# Nanobody design against a bacterial cyclase

Target, a bacterial cyclase: MVTLMVFHEVDDVAHWLASPKREELFGPLGIKVRAFRDPQGSNRVGVLVETPDMDTWHAALQTDQALAAMKHDGVRPDTILELTEG

Starting nanobody, numbered sequentially: QVQLVESGGGLVQAGDSLRLSCAASGRTSSLHAMAWFRQAPGKEREFVAAIHLQILMTYYADSVRGRFTISKDNAKNTVNLRMNSLKSEDTAIYYCAARRPLGSRGFYDEENYDYWGQGTQVTVSS

In silico complex, binder last:
């Protein structure tokens, strides 16, 4: 298992937080996610990711299901930043 | 500093394919995305395609969607643009651009890119 942190912006934080799409996409792949938000109320969010390996994680993000989920959840993909465990 | 060098341009006929490459050197670990822009004679420079360097998501202008493919070669600091089904309207100088992680601004605006290559000419004859 590999751990990484992902930061990005969303159009609407409450909508993104409530969405079932992350679990529907990642759960079947053995990927666990925990969502975080900005305590100052900006559109910035974070995700703590546990994945079998980085190739599994990046392959999941390049699927049609992931693209649809990002659109549905208002993810701004140009803002995505990944950090791996140090 | 980051340096970008484009290659692969040339003269081709309509319907042909061509591959452009952009080699990045210097402090490339700070780069977030790379893109291709183009400028036809007498026109403003326009967005062609971009790739997010970590997650490898790709973005295309409507005029090239389905014909052009942007990709990253992980073994080399190189981003490629495969151009299929070329048209005379694709004739332009093609510029590689790169950006560092910044606040949300999108991929389409040239102002969001910090580093630029000198360009490579693509000419598509009828």
């Amino acid at each position: 298992m590999v751990t990484l942190m992902v930061f990005h912006e969303v159009d609407d934080v409450a909508h993104w937080l409530a969405s079932p799409k992350r679990e529907e996409l990642f759960g079947p792949l053995g990927i666990k996610v925990r969502a975080f938000r900005d305590p100052q109320g900006s559109n910035r969010v974070g995700v703590l990711v546990e994945t079998p390996d980085m190739d599994t994680w990046h392959a999941a993000l390049q699927t049609d299901q992931a693209l649809a989920a990002m659109k549905h959840d208002g993810v701004r993909p140009d803002t995505i930043l990944e950090l791996t465990e140090g | 500093q980051v340096q970008l060098v484009e290659s692969g341009g040339g003269l081709v006929q309509a319907g042909d394919s061509l591959r452009l490459s952009c080699a990045a050197s210097g402090r490339t670990s700070s780069l977030h995305a790379m893109a291709w822009f183009r400028q036809a004679p007498g026109k403003e420079r326009e967005f062609v395609a971009a790739i997010h360097l970590q997650i490898l998501m790709t973005y295309y202008a409507d005029s090239v969607r389905g014909r052009f493919t942007i990709s990253k070669d992980n073994a080399k600091n190189t981003v490629n643009l495969r151009m299929n089904s070329l048209k005379s309207e694709d004739t332009a100088i093609y510029y590689c651009a790169a950006r560092r992680p910044l606040g949300s601004r999108g991929f389409y605006d040239e102002e969001n890119y910090d580093y630029w290559g000198q360009g490579t000419q693509v000419t598509v004859s009828s």

Every structure and effect on binding described here comes from calculation, not from experiment.

## Trial 1: Leu56→Ala

Leu56→Ala, in the binder's CDR2, was predicted to be neutral and was not kept. Leucine only grazed target Gln62, and alanine did the same, so shortening the side chain apparently gave up little.

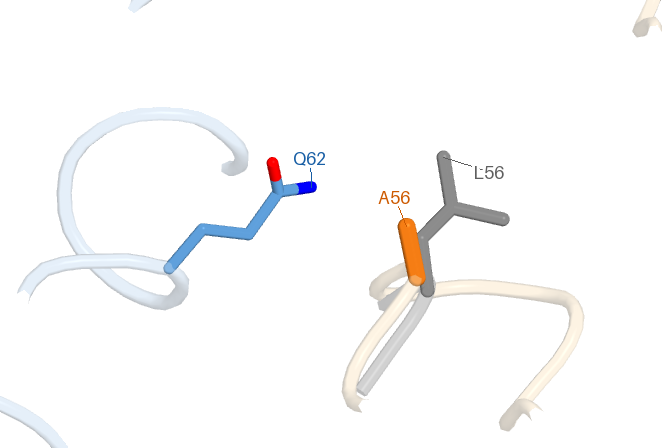
Leu56→Ala beside target Gln62, with the old side chain in gray, the new one in orange and the target in blue. In every panel, a dashed line is a polar contact in that particular model; the text goes by what most predictions agree on, which may be fewer bonds.

## Trial 2: Ser104→His

Ser104→His, in CDR3, left predicted binding unchanged, and serine stayed. Both polar side chains made only glancing contact with target Glu9, Arg76, Asp78 and Thr79. The imidazole fitted beside this charged patch without finding a firm partner.

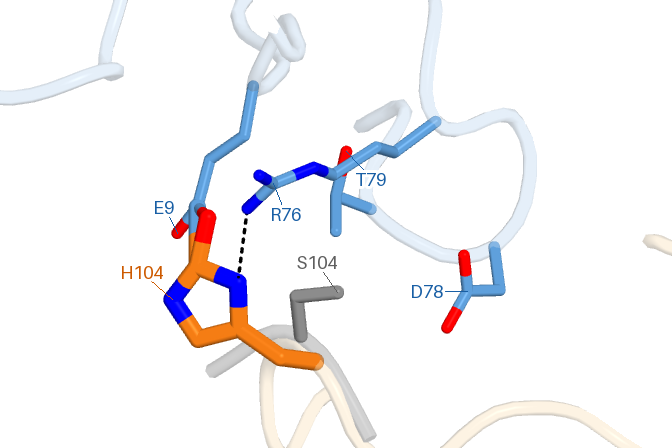
Ser104→His with target Glu9, Arg76, Asp78 and Thr79.

## Trial 3: Ser104→Tyr

The calculation disfavored Ser104→Tyr, which was dropped. The variant could not be placed reliably on the target, so its contacts were unknown. A large, mostly nonpolar ring may have been a poor match for the charged surface that serine skimmed.

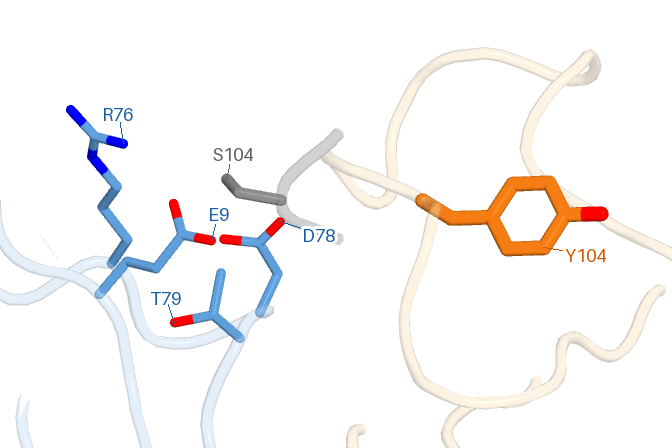
Ser104→Tyr laid onto the earlier pose, with target Glu9, Arg76, Asp78 and Thr79.

## Trial 4: His52→Asn

With His52→Asn in CDR2, the modelled interaction got weaker, so histidine was retained. It had both packed against target Ile80 and hydrogen-bonded to that residue's backbone. No dependable complex emerged for the variant. Asparagine can also form hydrogen bonds, but it probably lacked the ring's reach and packing surface.

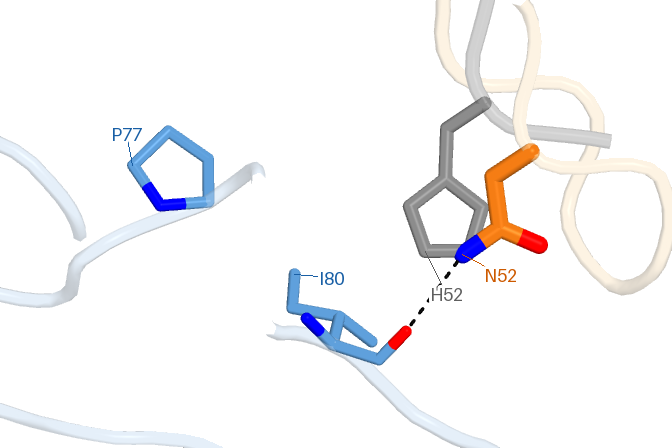
His52→Asn with target Pro77 and Ile80.

## Trial 5: Met57→Lys

Met57→Lys was predicted to be deleterious and was discarded. This CDR2 methionine had rested against target Met70, whereas the lysine variant's placement was uncertain. The side chains are similar in length, which suggested that the problem was bringing a charge into a hydrophobic contact.

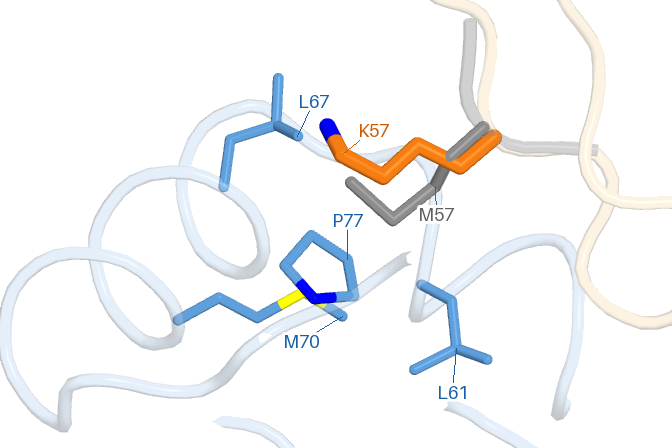
Met57→Lys with target Leu61, Leu67, Met70 and Pro77.

## Trial 6: His52→Asp + Tyr59→Asp + Gly106→Val

The combination His52→Asp + Tyr59→Asp + Gly106→Val underperformed in silico and was not kept. In CDR2, His52 had engaged target Ile80 and Tyr59 had covered target Pro77, while the backbone of CDR3 Gly106 had hydrogen-bonded to target Asp78. The variant had no well-defined binding mode. Replacing rings with carboxylates near an acidic target residue may have hurt, but no single change could be blamed.

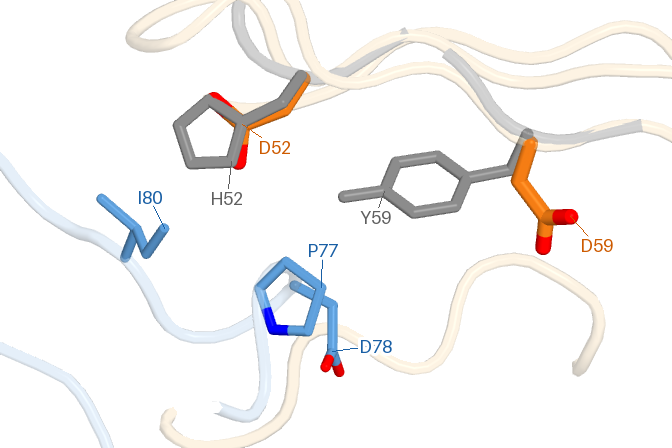
His52→Asp and Tyr59→Asp laid onto the earlier pose, with target Pro77, Asp78 and Ile80.

## Trial 7: Ser104→Gln

Predicted binding was about the same with Ser104→Gln, which was not adopted. Glutamine brushed target Glu9 and Asp78 and lost serine's faint contacts with Arg76 and Thr79. Like histidine, this polar residue seemed to be tolerated without adding anything.

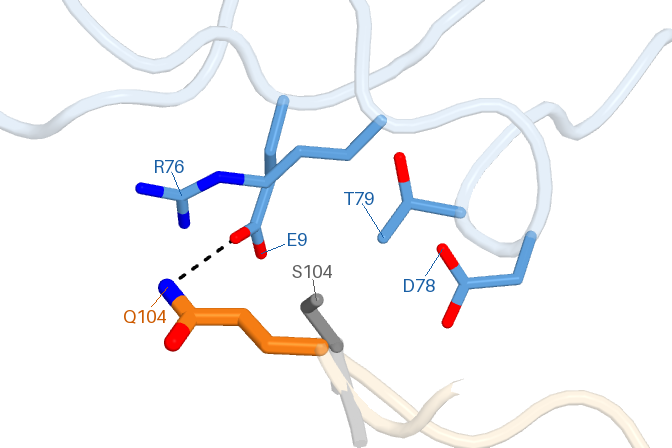
Ser104→Gln with target Glu9, Arg76, Asp78 and Thr79.

## Trial 8: Ser104→Phe

Ser104→Phe reduced predicted binding and was set aside. The model was too uncertain to show what replaced serine's light contacts. The result echoed tyrosine, pointing to the bulky six-membered ring as the likely liability, with or without a hydroxyl.

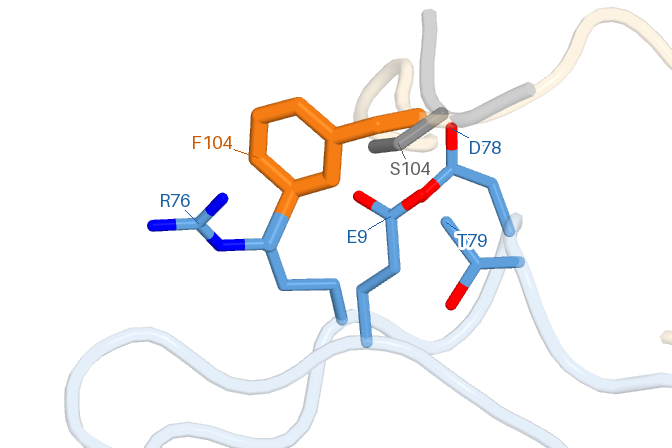
Ser104→Phe with target Glu9, Arg76, Asp78 and Thr79.

## Trial 9: Tyr59→His + Ser104→Val + Phe107→Val

Tyr59→His + Ser104→Val + Phe107→Val was disfavored by the calculation and dropped. Binder Tyr59 had leaned on target Pro77, and CDR3 Phe107 on target Asp78. Shrinking both rings could have cost packing, and valine may not have suited the polar surroundings of position 104. The variant gave no trustworthy structure, and the changes were not separated.

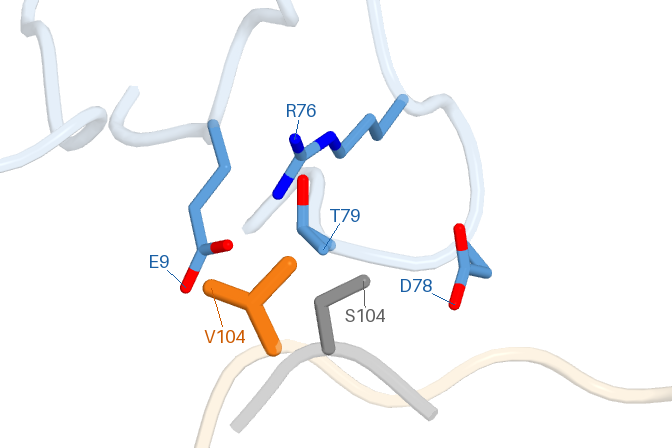
Ser104→Val laid onto the earlier pose, with target Glu9, Arg76, Asp78 and Thr79.

## Trial 10: His32→Leu + Ser104→Asp + Gly106→Asp

Together, His32→Leu + Ser104→Asp + Gly106→Asp were predicted to be neutral and were not carried forward. In CDR1, Leu32 packed against target Asp78, whose backbone His32 had hydrogen-bonded. The CDR3 backbone bond to Asp78 passed from position 106 to 104, leaving Asp106 without a stable partner.

The binder also shifted. Its His52 bonded to the backbone of target Pro77 instead of Ile80, while its Leu56 met target His58 and took over Ile55's backbone bond to target Gln62. Gains and losses apparently cancelled.

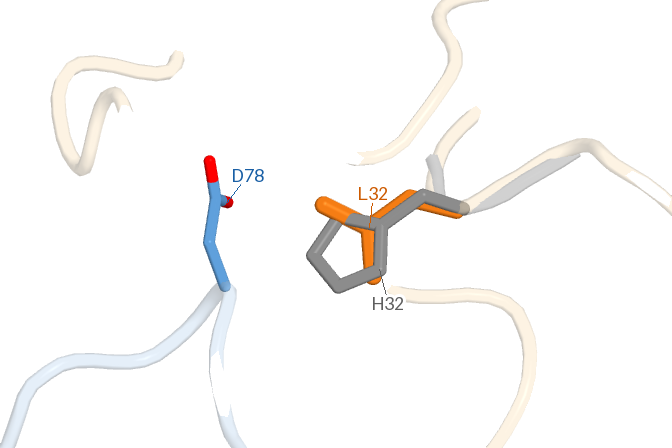
His32→Leu with target Asp78, the old binder laid onto the new pose.

## Trial 11: Ser104→Ile

Ser104→Ile weakened the modelled interaction, and serine again stayed. No reliable arrangement of the complex was found. Among single changes here, Tyr, Phe and Ile were disfavored while His and Gln were tolerated, suggesting that the patch around target Asp78 was unsuited to a bulky hydrophobe at this position.

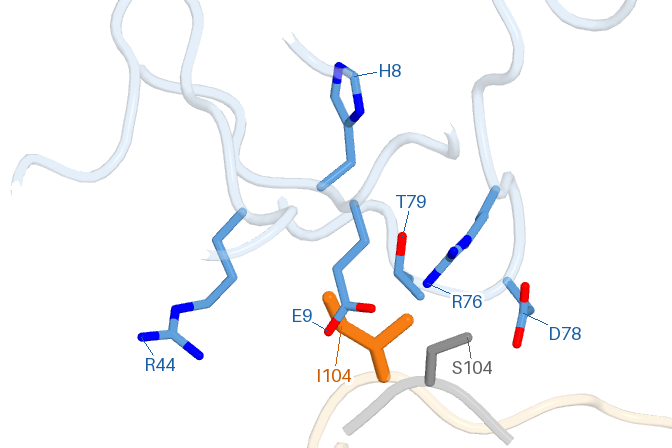
Ser104→Ile laid onto the earlier pose, with target residues including Glu9, Arg76, Asp78 and Thr79.

## Trial 12: Ile55→Arg + Gly106→Arg + Phe107→Tyr

Predicted binding was reduced by Ile55→Arg + Gly106→Arg + Phe107→Tyr, so the starting sequence remained the best design so far. CDR2 Ile55 had nestled among target Leu61, Ile80 and Glu82, while binder Gly106 and Phe107 had engaged target Asp78. The variant's position was unresolved. Arginine may have been too large at either site, although the changes could not be judged individually.

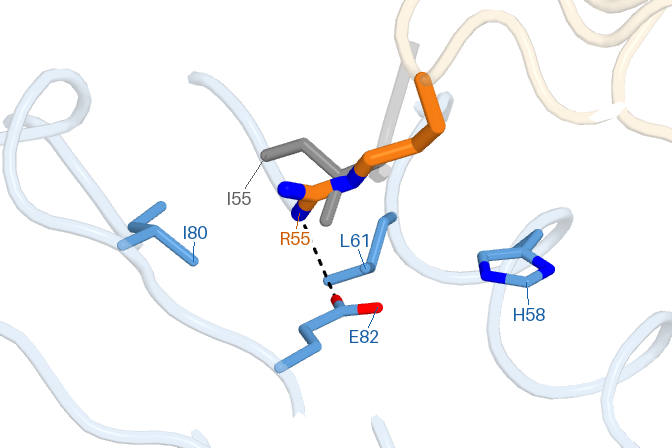
Ile55→Arg with target His58, Leu61, Ile80 and Glu82.

## Trial 13: Ile55→Thr

Ile55→Thr improved predicted binding and became the best design so far. Threonine kept the packing against target Leu61, Ile80 and Glu82 but lost the backbone hydrogen bond to target Gln62. Binder Met57 gained contact with target Leu61. A smaller, still β-branched side chain may have let CDR2 settle more snugly.

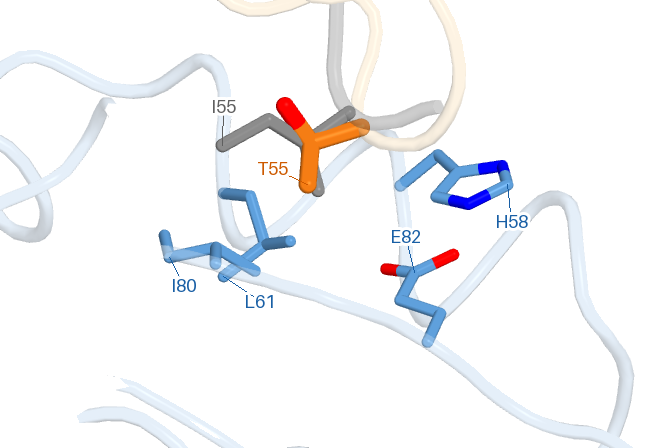
Ile55→Thr with target His58, Leu61, Ile80 and Glu82.

## Trial 14: His52→Met + Met57→Leu + Ser104→Asn

His52→Met + Met57→Leu + Ser104→Asn was predicted to be strongly deleterious and was discarded. The complex could not be modelled with confidence. Methionine cannot reproduce histidine's hydrogen bond to the backbone of target Ile80, and branched leucine may have fitted target Leu61 and Met70 less well than flexible methionine. Binder Ser104 had only grazed target Asp78, but its replacement could also have contributed.

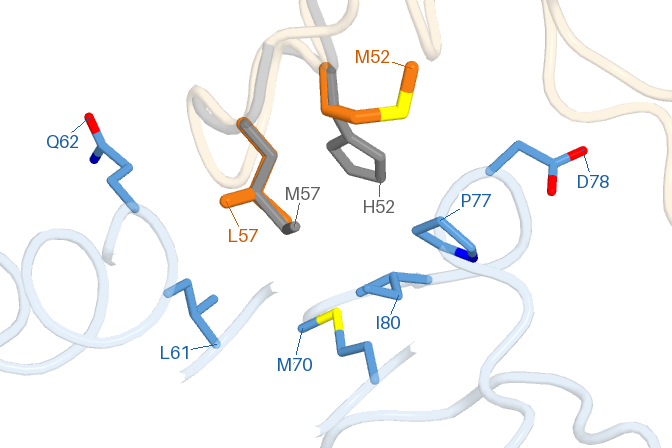
Met57→Leu and His52→Met laid onto the earlier pose, with target residues including Leu61, Met70 and Ile80.

## Trial 15: His32→Met + Tyr59→Phe + Pro101→Gly

The calculation favored His32→Met + Tyr59→Phe + Pro101→Gly, and all three were carried forward. Binder position 32 traded a hydrogen bond to the backbone of target Asp78 for hydrophobic packing against target Leu81. Phe59 kept tyrosine's contact with target Pro77.

CDR3 position 101 had no lasting target contact before or after, but its neighbors gained some: Leu102 reached target Leu81, and the backbones of Gly103 and Ser104 hydrogen-bonded to target Asp78. Removing proline's constraint may have let the loop adapt, though no change was tested alone.

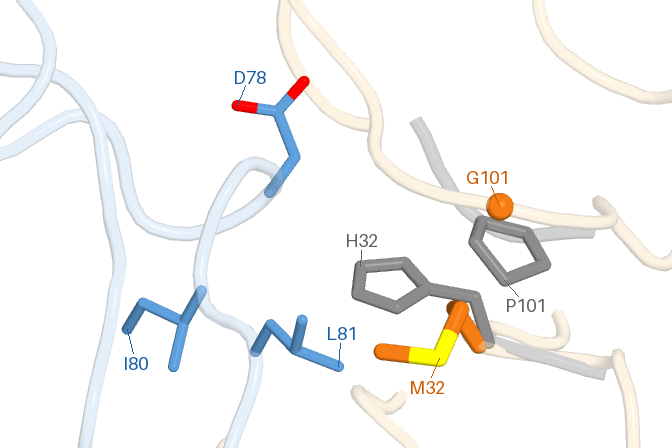
His32→Met and Pro101→Gly with target Asp78, Ile80 and Leu81.

## Trial 16: Asn112→Thr

Asn112→Thr outperformed the best design so far in silico and was kept. Neither residue at this CDR3 position made persistent contact with the target, so the contacts did not explain the gain.

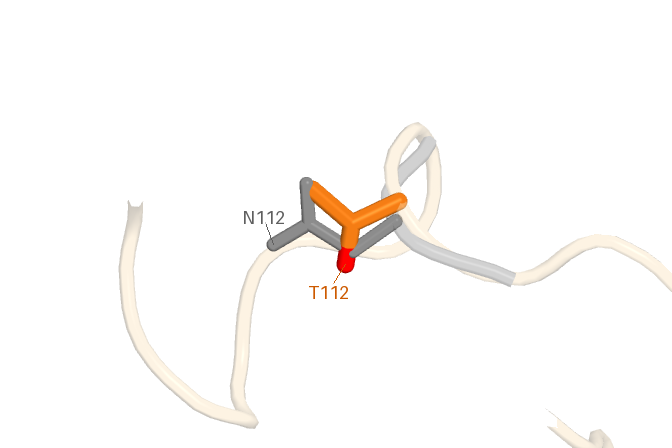
Asn112→Thr, with no target residue near enough to be drawn.

## Trial 17: Phe59→Tyr + Arg99→His + Leu102→Tyr

With Phe59→Tyr + Arg99→His + Leu102→Tyr, the modelled interaction got much weaker, and none was kept. CDR3 Arg99 had formed a salt bridge with target Asp78; histidine instead packed against it and bonded to its backbone. Binder Leu102 had packed against target Thr79 and Leu81, which tyrosine merely skimmed. The backbone hydrogen bonds from binder Gly103, Ser104 and Arg105 to Asp78 all disappeared.

New contacts did not compensate: Tyr59 reached target Leu67, the Thr55 backbone bonded to target Gln62, and the Ser104 side chain bonded to target Asp78. Disruption of the CDR3 backbone's hold was a plausible cause, whichever change produced it.

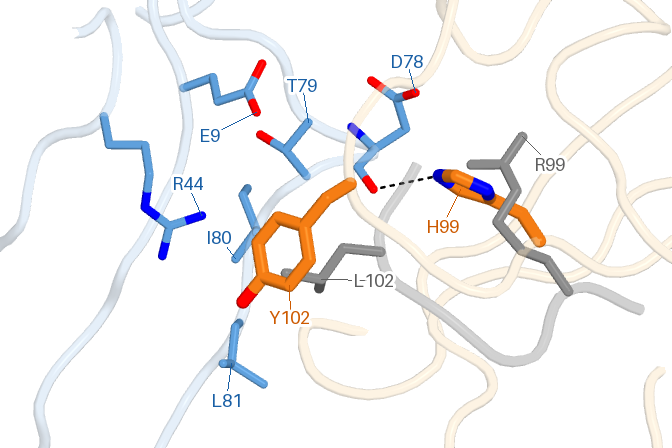
Leu102→Tyr and Arg99→His with target residues including Glu9, Asp78, Thr79 and Leu81.

## Trial 18: Leu56→Tyr + Tyr108→Glu + Tyr113→Phe

Leu56→Tyr + Tyr108→Glu + Tyr113→Phe was predicted to be beneficial and became the best design so far. Where leucine had only brushed target Gln62, Tyr56 packed against target His58. CDR3 positions 108 and 113 lacked stable target contacts in both designs. The new contact between rings was the most visible explanation, but indirect effects of the other changes remained possible.

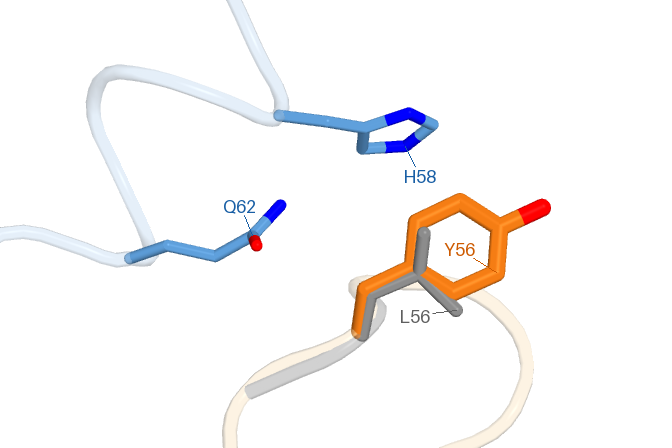
Leu56→Tyr with target His58 and Gln62.

## Trial 19: Arg99→Leu

Arg99→Leu was favored by the calculation and adopted. By this stage arginine made only marginal contact with target Asp78, as did leucine, so there was apparently no salt bridge left to lose. Binder Phe59 gained packing against target Leu67, while binder Leu102 lost it against target Leu81. The benefit may have come from a small repositioning, since the contacts at position 99 did not explain it.

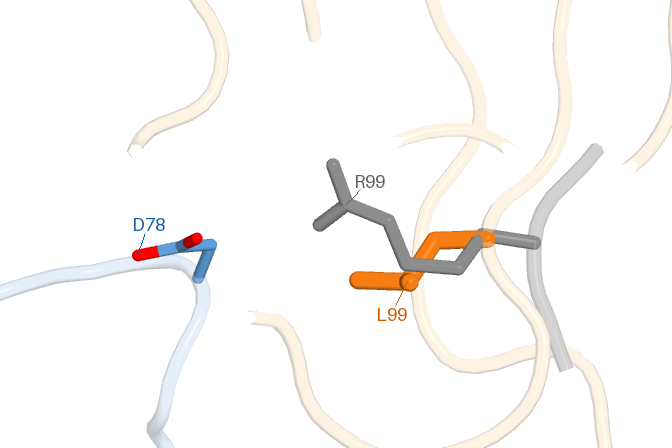
Arg99→Leu with target Asp78.

## The resulting design

The best design overall came from trial 19 and carried His32→Met + Ile55→Thr + Leu56→Tyr + Tyr59→Phe + Arg99→Leu + Pro101→Gly + Tyr108→Glu + Asn112→Thr + Tyr113→Phe. Its predicted binding was greatly improved over the start, and its interface was modelled with confidence.

Final sequence: QVQLVESGGGLVQAGDSLRLSCAASGRTSSLMAMAWFRQAPGKEREFVAAIHLQTYMTFYADSVRGRFTISKDNAKNTVNLRMNSLKSEDTAIYYCAALRGLGSRGFEDEETFDYWGQGTQVTVSS

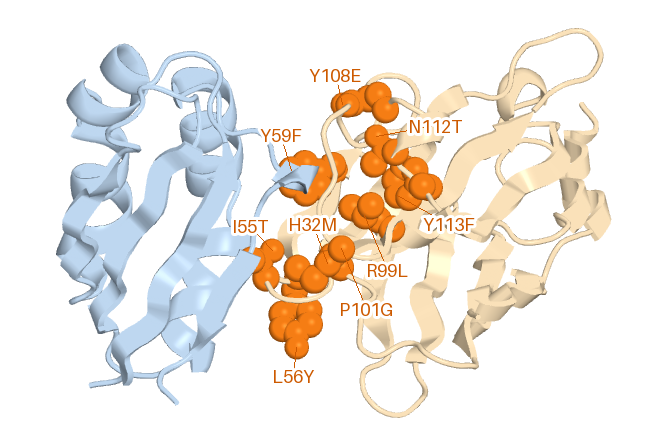
The final complex, with the target in pale blue, the binder in pale orange and side chains that differ from the start as orange spheres.

## What this target wants from a binder

In CDR2, the predictions favored keeping His52 for packing and hydrogen bonding at target Ile80, and Met57 against target Leu61 and Met70. They preferred a compact threonine at 55, beside target Leu61 and Glu82. Binder Gln54, never varied, hydrogen-bonded to target His58 and Glu82. Favored combinations also placed aromatic rings at 56 (against target His58 and Gln62) and 59 (against target Leu67 and Pro77), and methionine at CDR1 position 32 against target Leu81.

In CDR3, the favored design held target Asp78 through the backbone of Gly103, Ser104, Arg105 and Gly106. Binder Leu102 flanked this stretch on target Thr79, and Phe107 on target Pro77 and Asp78. Leucine at 99 and threonine at 112 were also favored, for unclear reasons.

The predictions argued against asparagine at 52, lysine at 57 and bulky hydrophobic residues at 104. They also disfavored combinations that stripped rings from the interface or broke the CDR3 backbone's hydrogen bonds to target Asp78.